# Fitting a minibinder to a bacterial glutathione peroxidase

The binder covers a surface of bacterial glutathione peroxidase made of several loops and an adjoining helical region, where tryptophan, leucine and proline side chains lie among polar groups.

Target sequence: MTIAEIDLLLIDGTQGALALTDSKVTLVVNVASQCGLTPQYEGLVRLHDTYLEKGLVVLGVPCNQFMAQEPGSHEEIATFCSNNYGVDFPMTEKIEVNGEGRHALYEALTPVADSEGHSGDIRWNFEKFLIGRDGAVIGRFSPTVEPGDEAIISAIEAALIA

Starting binder, 85 residues: DEEEELTYLERRVERIFGRIHDILRNIIDRIFDYLHERFAENGLIDPDELFVMKMMVYDPVGMIIYSPERRFRRLFRRLRRRLRR

A model of the two together, with the target as the first chain:
């Protein structure tokens, strides 16, 4: 089973959030509206806009597991993202990324280590995973790595060429 | 004119808040780098637990900075509407 075949709803309730990632380079980010890192949405929109035509998908995954910083309904989340940051990349339904109720997407993602050697549980909002066109998880970036960081840009560009 | 002045003030406030945020993040980084070197490298503290503790400081600092920035944006929007009447 590839990541693209995993069932996950878009935030509007339609099927196939991960089918959008098929044959694309995908940056998956667990997100929250009430976090000190929420301004990272600005950089995520810029990545989406810059690389969309080259085959990048940014995928925002709302999650309420870190200090309950995403408590809103799907409608409230979508409205917040659009109004405050102009988010135009796909957003999924709210899921769990850690623990017994962890979604299958994050079961597939969390074995991969970042450059500092961290693998396993998601540490905070805005942890990032890069998935290649073939569905391989090729990068993991800690919450404090900004979307515009050279590490992320270089990894995206390398993945797009591959 | 008054619209240009509001734009300069908005940018200046954003730059000041950004600089304060950078200073605070650097302080947090130095403290937690020291704790990592002193206690995590020798196995006394789990480095992932220490990272979560760092985020418990990092996150509120971001909120403190960006909440006033958002309030200024809202204020400038109201003032611009008034000037256009």
């Amino acid at each position: 089973m590839t990541i693209a075949e995993i069932d996950l709803l878009l935030i509007d309730g339609t099927q196939g959030a991960l089918a959008l990632t098929d044959s694309k380079v995908t940056l998956v980010v667990n997100v929250a509206s009430q976090c000190g890192l929420t301004p990272q949405y600005e950089g995520l929109v810029r990545l989406h806009d810059t690389y969309l035509e080259k085959g990048l998908v940014v995928l925002g995954v709302p999650c309420n597991q870190f200090m309950a910083q995403e408590p809103g309904s799907h409608e409230e989340i979508a409205t917040f993202c659009s109004n405050n940051y102009g988010v135009d990349f796909p957003m999924t339904e709210k899921i769990e990324v850690n623990g017994e109720g962890r979604h299958a997407l994050y079961e597939a993602l969390t074995p991969v280590a970042d450059s500092e050697g961290h693998s396993g549980d998601i540490r905070w909002n805005f942890e990032k995973f890069l998935i290649g066109r073939d569905g391989a998880v090729i990068g993991r970036f800690s919450p404090t790595v900004e979307p515009g960081d050279e590490a992320i840009i270089s990894a995206i560009e390398a993945a797009l060429i591959a | 004119d008054e619209e240009e002045e509001l734009t300069y003030l908005e940018r200046r406030v954003e730059r000041i808040f950004g600089r304060i945020h950078d200073i605070l993040r650097n302080i947090i980084d130095r403290i937690f780098d020291y704790l990592h070197e002193r206690f995590a490298e020798n196995g006394l503290i789990d480095p992932d637990e220490l990272f979560v503790m760092k985020m418990m400081v990092y996150d509120p600092v971001g909120m403190i900075i960006y909440s006033p920035e958002r309030r200024f944006r809202r204020l400038f929007r109201r003032l611009r509407r008034r000037l256009r009447r």

The binder's second helix makes the starting contacts. F51 lies against target R123, S142 and P143, while M55, M56 and D59 gather around target W124. All structures and effects described here are computed rather than measured, so real binding may differ.

Target residues are always labelled as such; all others belong to the binder.

## Design 1

Problem: Gain, loss or no change from E14→T, G18→N, M63→R and R73→K?

Solution: A predicted gain, and all four are carried forward. Like methionine, R63 rests against target C35 and G36, but it also hydrogen-bonds to the backbone of target Q34. K73 forms a new salt bridge with target E42, while T14 and N18, on the first helix, make no lasting contact. The added polar interactions may help, though no replacement is tested alone.

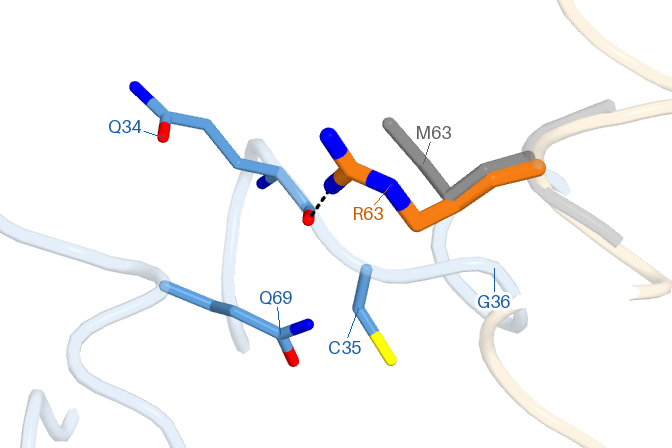
M63→R, with the old side chain gray, the new one orange, and target Q34, C35, G36 and Q69 blue. Throughout, dashed lines are the polar contacts of just the one model drawn; only those that persist from model to model count as bonds in the text.

## Design 2

Problem: How does Y66→D affect recognition of the target?

Solution: Predicted recognition suffers greatly, so design 1 stays. On the second helix, Y66 leans on target P39 and hydrogen-bonds to target Y85. Aspartate only grazes the proline, and is probably too short and polar to cover its ring.

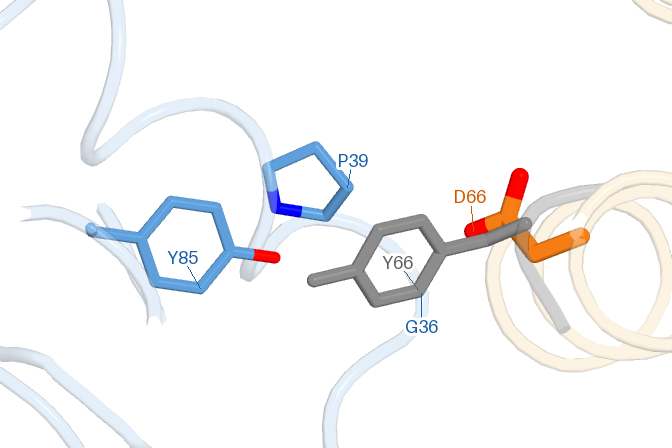
Y66→D beside target G36, P39 and Y85.

## Design 3

Problem: Give a verdict on Y66→L: tighter, looser or the same binding?

Solution: Looser than design 1, the prediction says. Leucine keeps the nonpolar contact with target P39 but cannot hydrogen-bond to target Y85. That loss may matter in this setting, even though D48 gains contact with target H118.

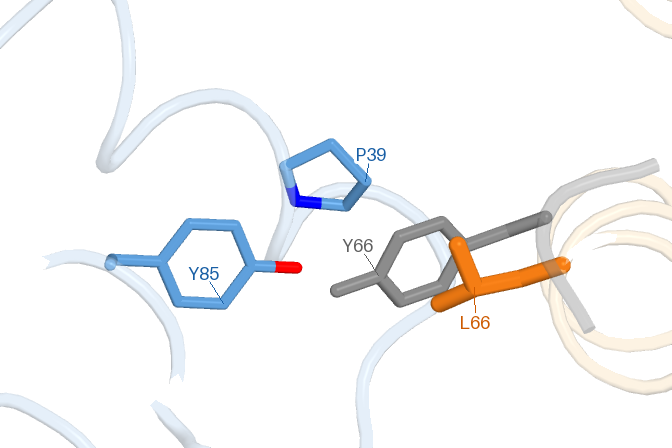
Y66→L beside target P39 and Y85.

## Design 4

Problem: Would L50→H, Y66→L and E69→Q hurt how the binder sticks?

Solution: Yes, they are predicted to hurt, and design 1 stays. L66 meets target G36 and P39 but lacks the bond to target Y85. M55 also parts from target T144, and R63 from target C35. Positions 50 and 69 have no stable target partner before or after.

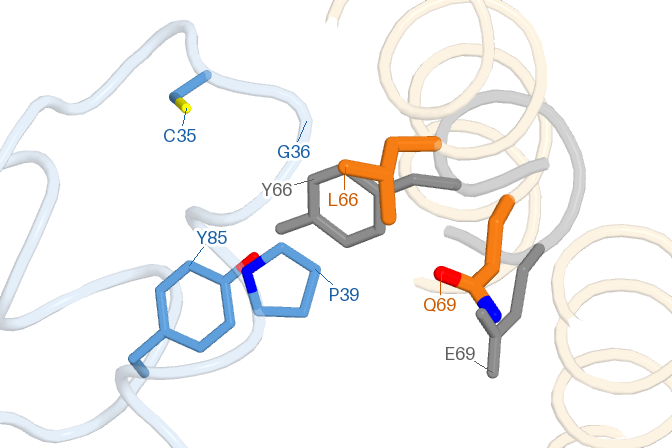
Y66→L and E69→Q with target C35, G36, P39 and Y85.

## Design 5

Problem: What do D59→E, Y66→L and R70→L do to binding?

Solution: They greatly weaken predicted binding relative to design 1. There, D59 hydrogen-bonds to target Q69, W124 and the G36 backbone, Y66 bonds to target Y85, and R70 brushes target N84 and Y85. The altered binder cannot be placed reliably, so its contacts cannot explain the loss.

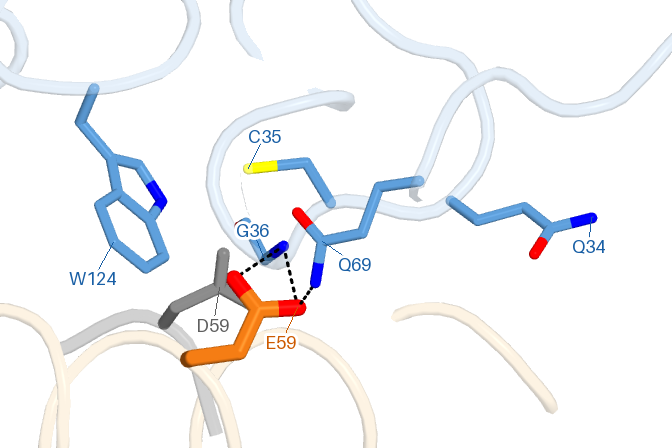
D59→E with target Q34, C35, G36, Q69 and W124.

## Design 6

Problem: What happens to affinity when E69→Q is introduced into the binder?

Solution: Predicted affinity rises, making this the best design so far. The replacement removes a negative charge from the second helix. Neither side chain steadily touches the target, so contacts leave the gain unexplained.

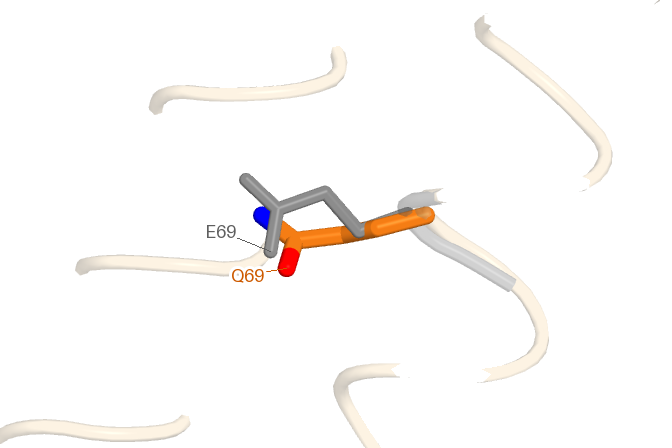
E69→Q, with no target residue near enough to draw.

## Design 7

Problem: Gain, loss or no change from R25→P, V52→T, Y58→I and D59→S?

Solution: A large predicted loss, so design 6 stays. Beforehand, R25 pairs with target E146, V52 touches target R123, and Y58 touches target T144. Afterwards, no trustworthy arrangement emerges. Proline may disrupt the first helix, and serine may fall short of D59's hydrogen-bond partners, but the effects cannot be separated.

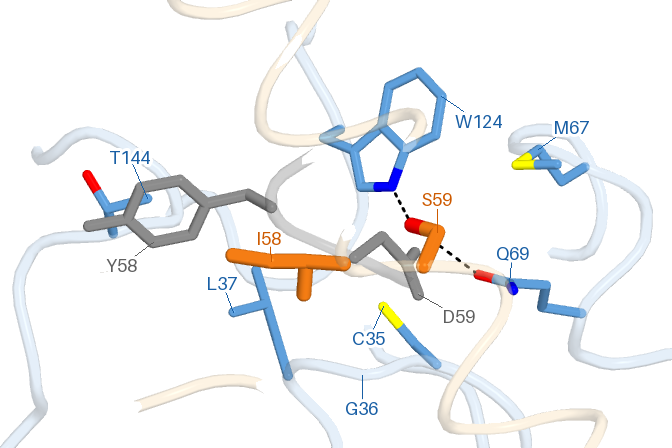
D59→S and Y58→I near target G36, L37, Q69, W124 and T144.

## Design 8

Problem: Can you explain the effect of V52→G on recognition?

Solution: Recognition is predicted to suffer, so valine stays. Glycine gives up the contact with target R123. D48 also loses its salt bridge to that arginine, and F51 leaves target S142. Valine may support these neighbours, whereas glycine has no side chain and tends to loosen helices.

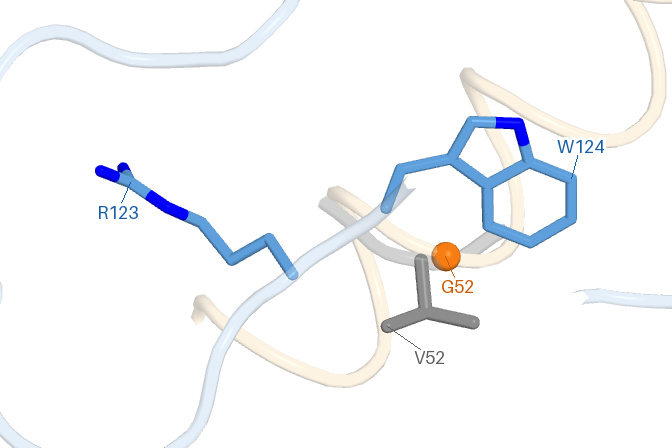
V52→G beside target R123 and W124.

## Design 9

Problem: Tighter, looser or the same with H21→R, Y66→L and P68→I?

Solution: Tighter in the prediction, and all three are carried forward. L66 keeps target P39 but loses target Y85, while R21 and I68 make no lasting contact. Y58 gains target L37, R25 trades target E146 for the target G36 backbone, and D48 separates from target R123.

Since Y66→L alone fares worse in design 3, its surroundings probably matter. Removing P68 may let the second helix form more regularly, although no design isolates this.

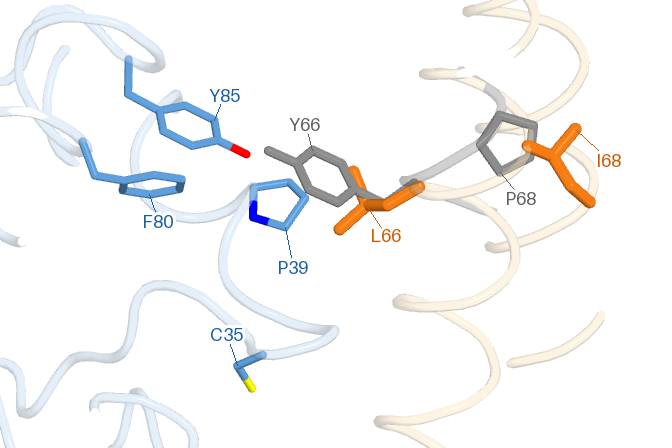
Y66→L and P68→I with target C35, P39, F80 and Y85.

## Design 10

Problem: Would D59→E hurt the binder's hold on the target?

Solution: Yes, it is predicted to hurt badly, and design 9 stays. Glutamate keeps the hydrogen bonds to target G36 and Q69, loses the one to target W124, and presses against target C35 and G36. The charge is unchanged, so the extra length probably fits poorly between these loops.

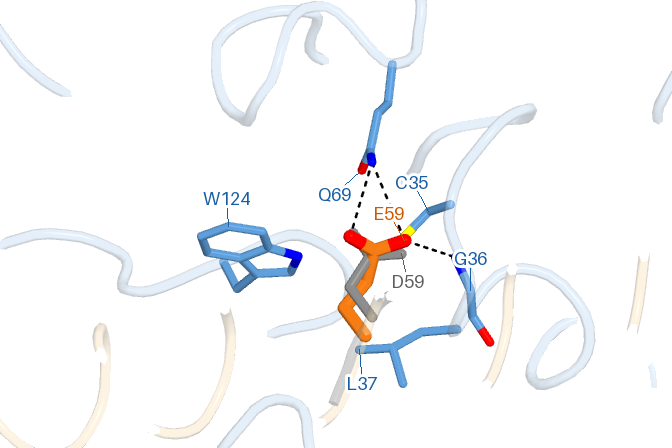
D59→E among target C35, G36, L37, Q69 and W124.

## Design 11

Problem: What do E2→L, I16→F and D59→E do to binding?

Solution: They sharply weaken modelled binding against design 9. Positions 2 and 16, on the first helix, stay out of steady contact. E59 again lacks the hydrogen bond to target W124, and design 10 makes it the likely cause.

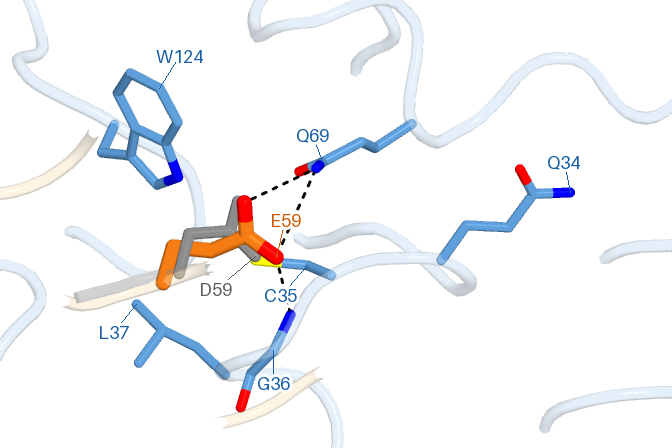
D59→E near target C35, G36, Q69 and W124.

## Design 12

Problem: What happens to affinity with R70→L?

Solution: Computed affinity falls, so design 9 stays. R70, on the second helix, has no stable target partner, and leucine merely skims target N84, apparently gaining little nonpolar contact. Elsewhere, R63 reaches target Q34, but D59 loses its hydrogen bond to target W124.

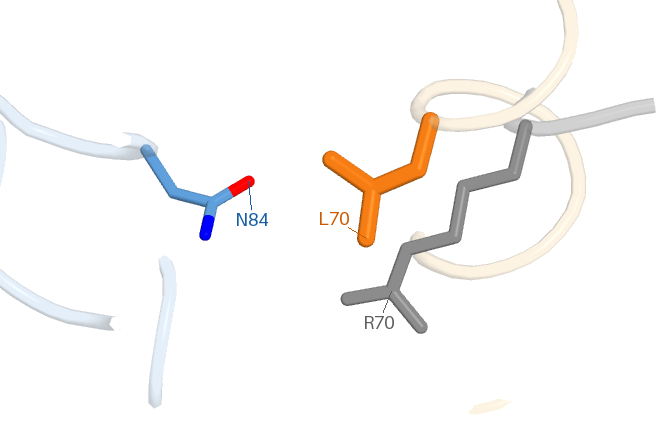
R70→L beside target N84.

## Design 13

Problem: Gain, loss or no change from N42→R, D59→E and R70→L?

Solution: A large predicted loss against design 9. Neither R42, in the binder's loop, nor L70 settles against the target. R63 gains a backbone hydrogen bond with target Q34, but E59 again misses the bond to target W124, consistent with glutamate fitting poorly.

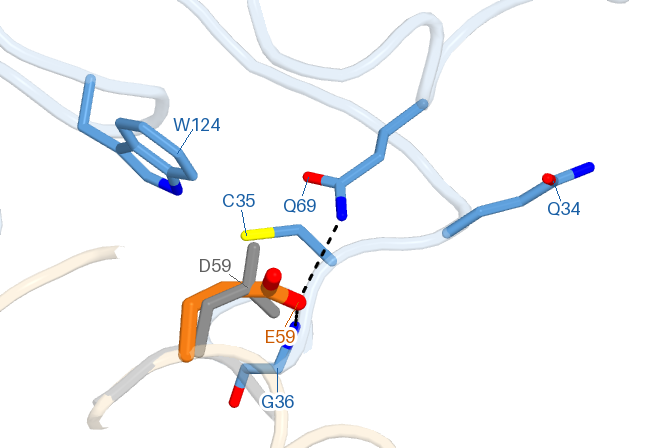
D59→E with target Q34, C35, G36, Q69 and W124.

## Design 14

Problem: How do R25→E, Y58→F, D59→N and R63→T affect recognition?

Solution: Predicted recognition suffers severely, and design 9 stays. The replacements reverse a charge beside target G36, remove a hydroxyl from the ring touching target L37 and T144, neutralise D59, and shorten the side chain against target C35. The resulting complex is too uncertain to show which matters most.

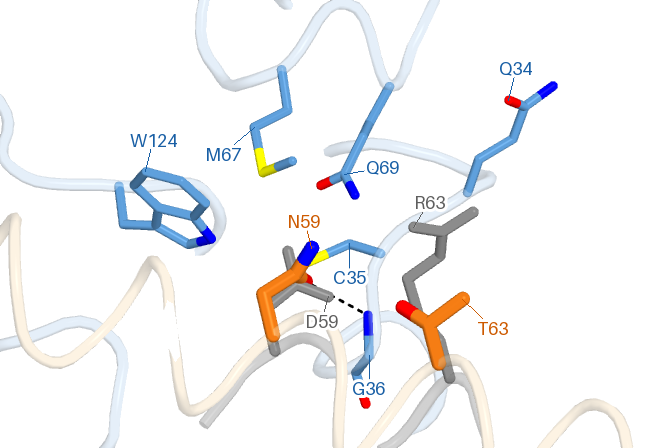
D59→N and R63→T near target Q34, C35, G36, Q69 and W124.

## Design 15

Problem: Give a verdict on E3→V, D22→R and R70→L: tighter, looser or the same?

Solution: Tighter, by prediction, and all three are carried forward. L70 now nestles against target F80 and N84, although V3 and R22 make no lasting contact. Along the first helix, N18 hydrogen-bonds to target E42, R21 meets target P39, and R25 moves its backbone bond from target G36 to target T144. Given design 12, the accompanying replacements may favor a fit that lets leucine reach the aromatic ring.

Y58 leaves target T144, and D59 loses its bond to target W124. Losing that bond is therefore unlikely to explain the earlier setbacks fully.

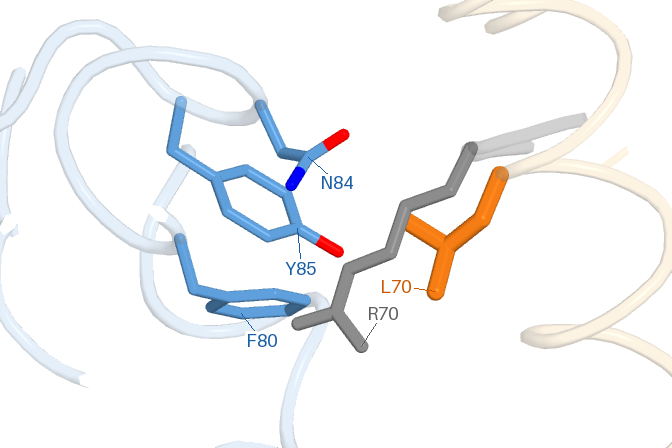
R70→L with target F80, N84 and Y85, the old binder laid onto the new pose.

## Design 16

Problem: Would T7→N, R22→H and R25→A hurt how the binder sticks?

Solution: No real effect is predicted, and design 15 remains the best design so far. Positions 7 and 22 stay out of steady contact. Alanine gives up R25's hydrogen bond to target T144 and salt bridge with target E146, suggesting that these are dispensable here.

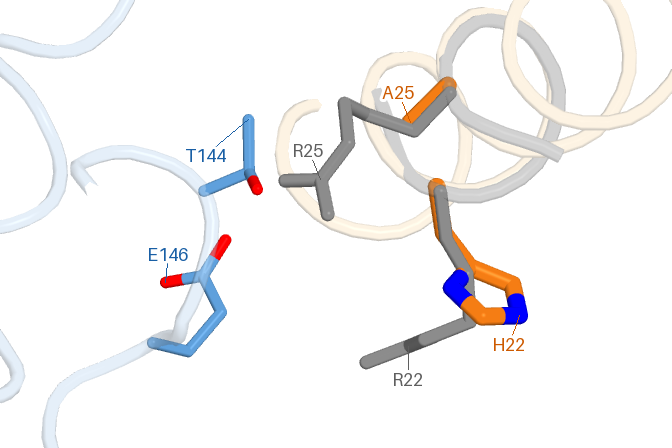
R25→A and R22→H with target T144 and E146.

## Design 17

Problem: What does L66→Y do to binding?

Solution: It greatly weakens predicted binding, so leucine stays. Tyrosine retains target P39 but loses target T38, without recovering its earlier bond to target Y85. N18, F51 and Y58 lose contact with target E42, T144 and G36, respectively. The larger ring, preferred in design 1, seems not to suit the current fit.

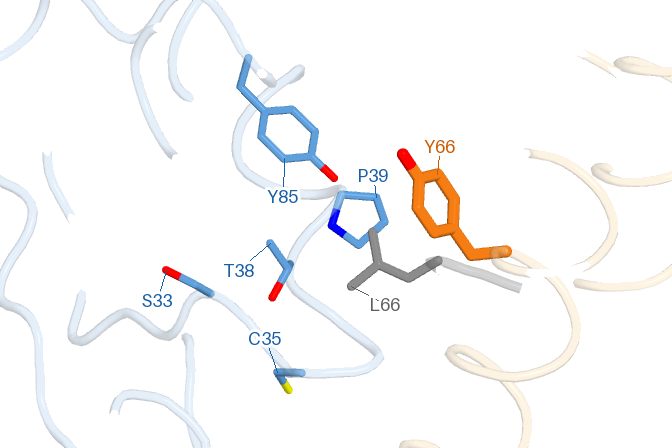
L66→Y near target S33, C35, T38, P39 and Y85.

## Design 18

Problem: What happens to affinity when L70→K is introduced?

Solution: Predicted affinity falls steeply, so leucine stays. Lysine loses target F80 and N84, and the first-helix contacts gained in design 15 disappear. A flexible, charged side chain is probably a poor substitute once leucine can rest against the phenylalanine.

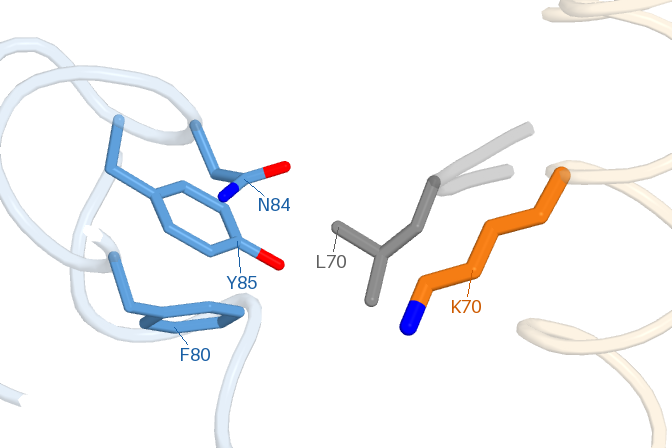
L70→K beside target F80, N84 and Y85.

## The overall best design

Design 15 is the best, with far better predicted binding than the start. It carries E3→V, E14→T, G18→N, H21→R, D22→R, M63→R, Y66→L, P68→I, E69→Q, R70→L and R73→K.

Final sequence: DEVEELTYLERRVTRIFNRIRRILRNIIDRIFDYLHERFAENGLIDPDELFVMKMMVYDPVGRIILSIQLRFKRLFRRLRRRLRR

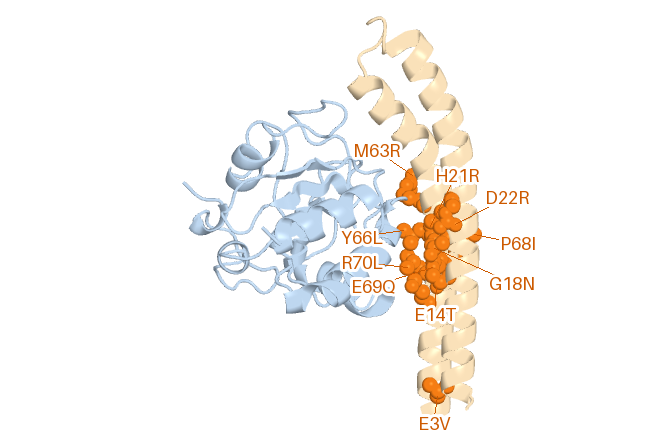
The final complex, with the target pale blue, the binder pale orange, and side chains that differ from the start as orange spheres.

## What this target wants

The predictions favor an interface carried by the second helix. Nonpolar F51, M55 and M56 cover the region around target W124 and P143, and aromatic Y58 meets target G36 and L37. Position 59 favors a short aspartate bonding to target G36 and Q69. In the final setting, leucines are preferred at 66, against target T38 and P39, and at 70, against target F80 and N84, though each is unfavorable when first tried alone.

Polar residues complete the modelled interface: D48 at target H118, R63 at target Q34 and C35, K73 and R77 around target N84, and N18 at target E42. Their individual contributions remain untested.

The predictions argue against glycine at 52, glutamate at 59 and aspartate at 66, and, in the final setting, against tyrosine at 66 and lysine at 70. Serine and asparagine at 59 also look risky, although they are tried only alongside other replacements.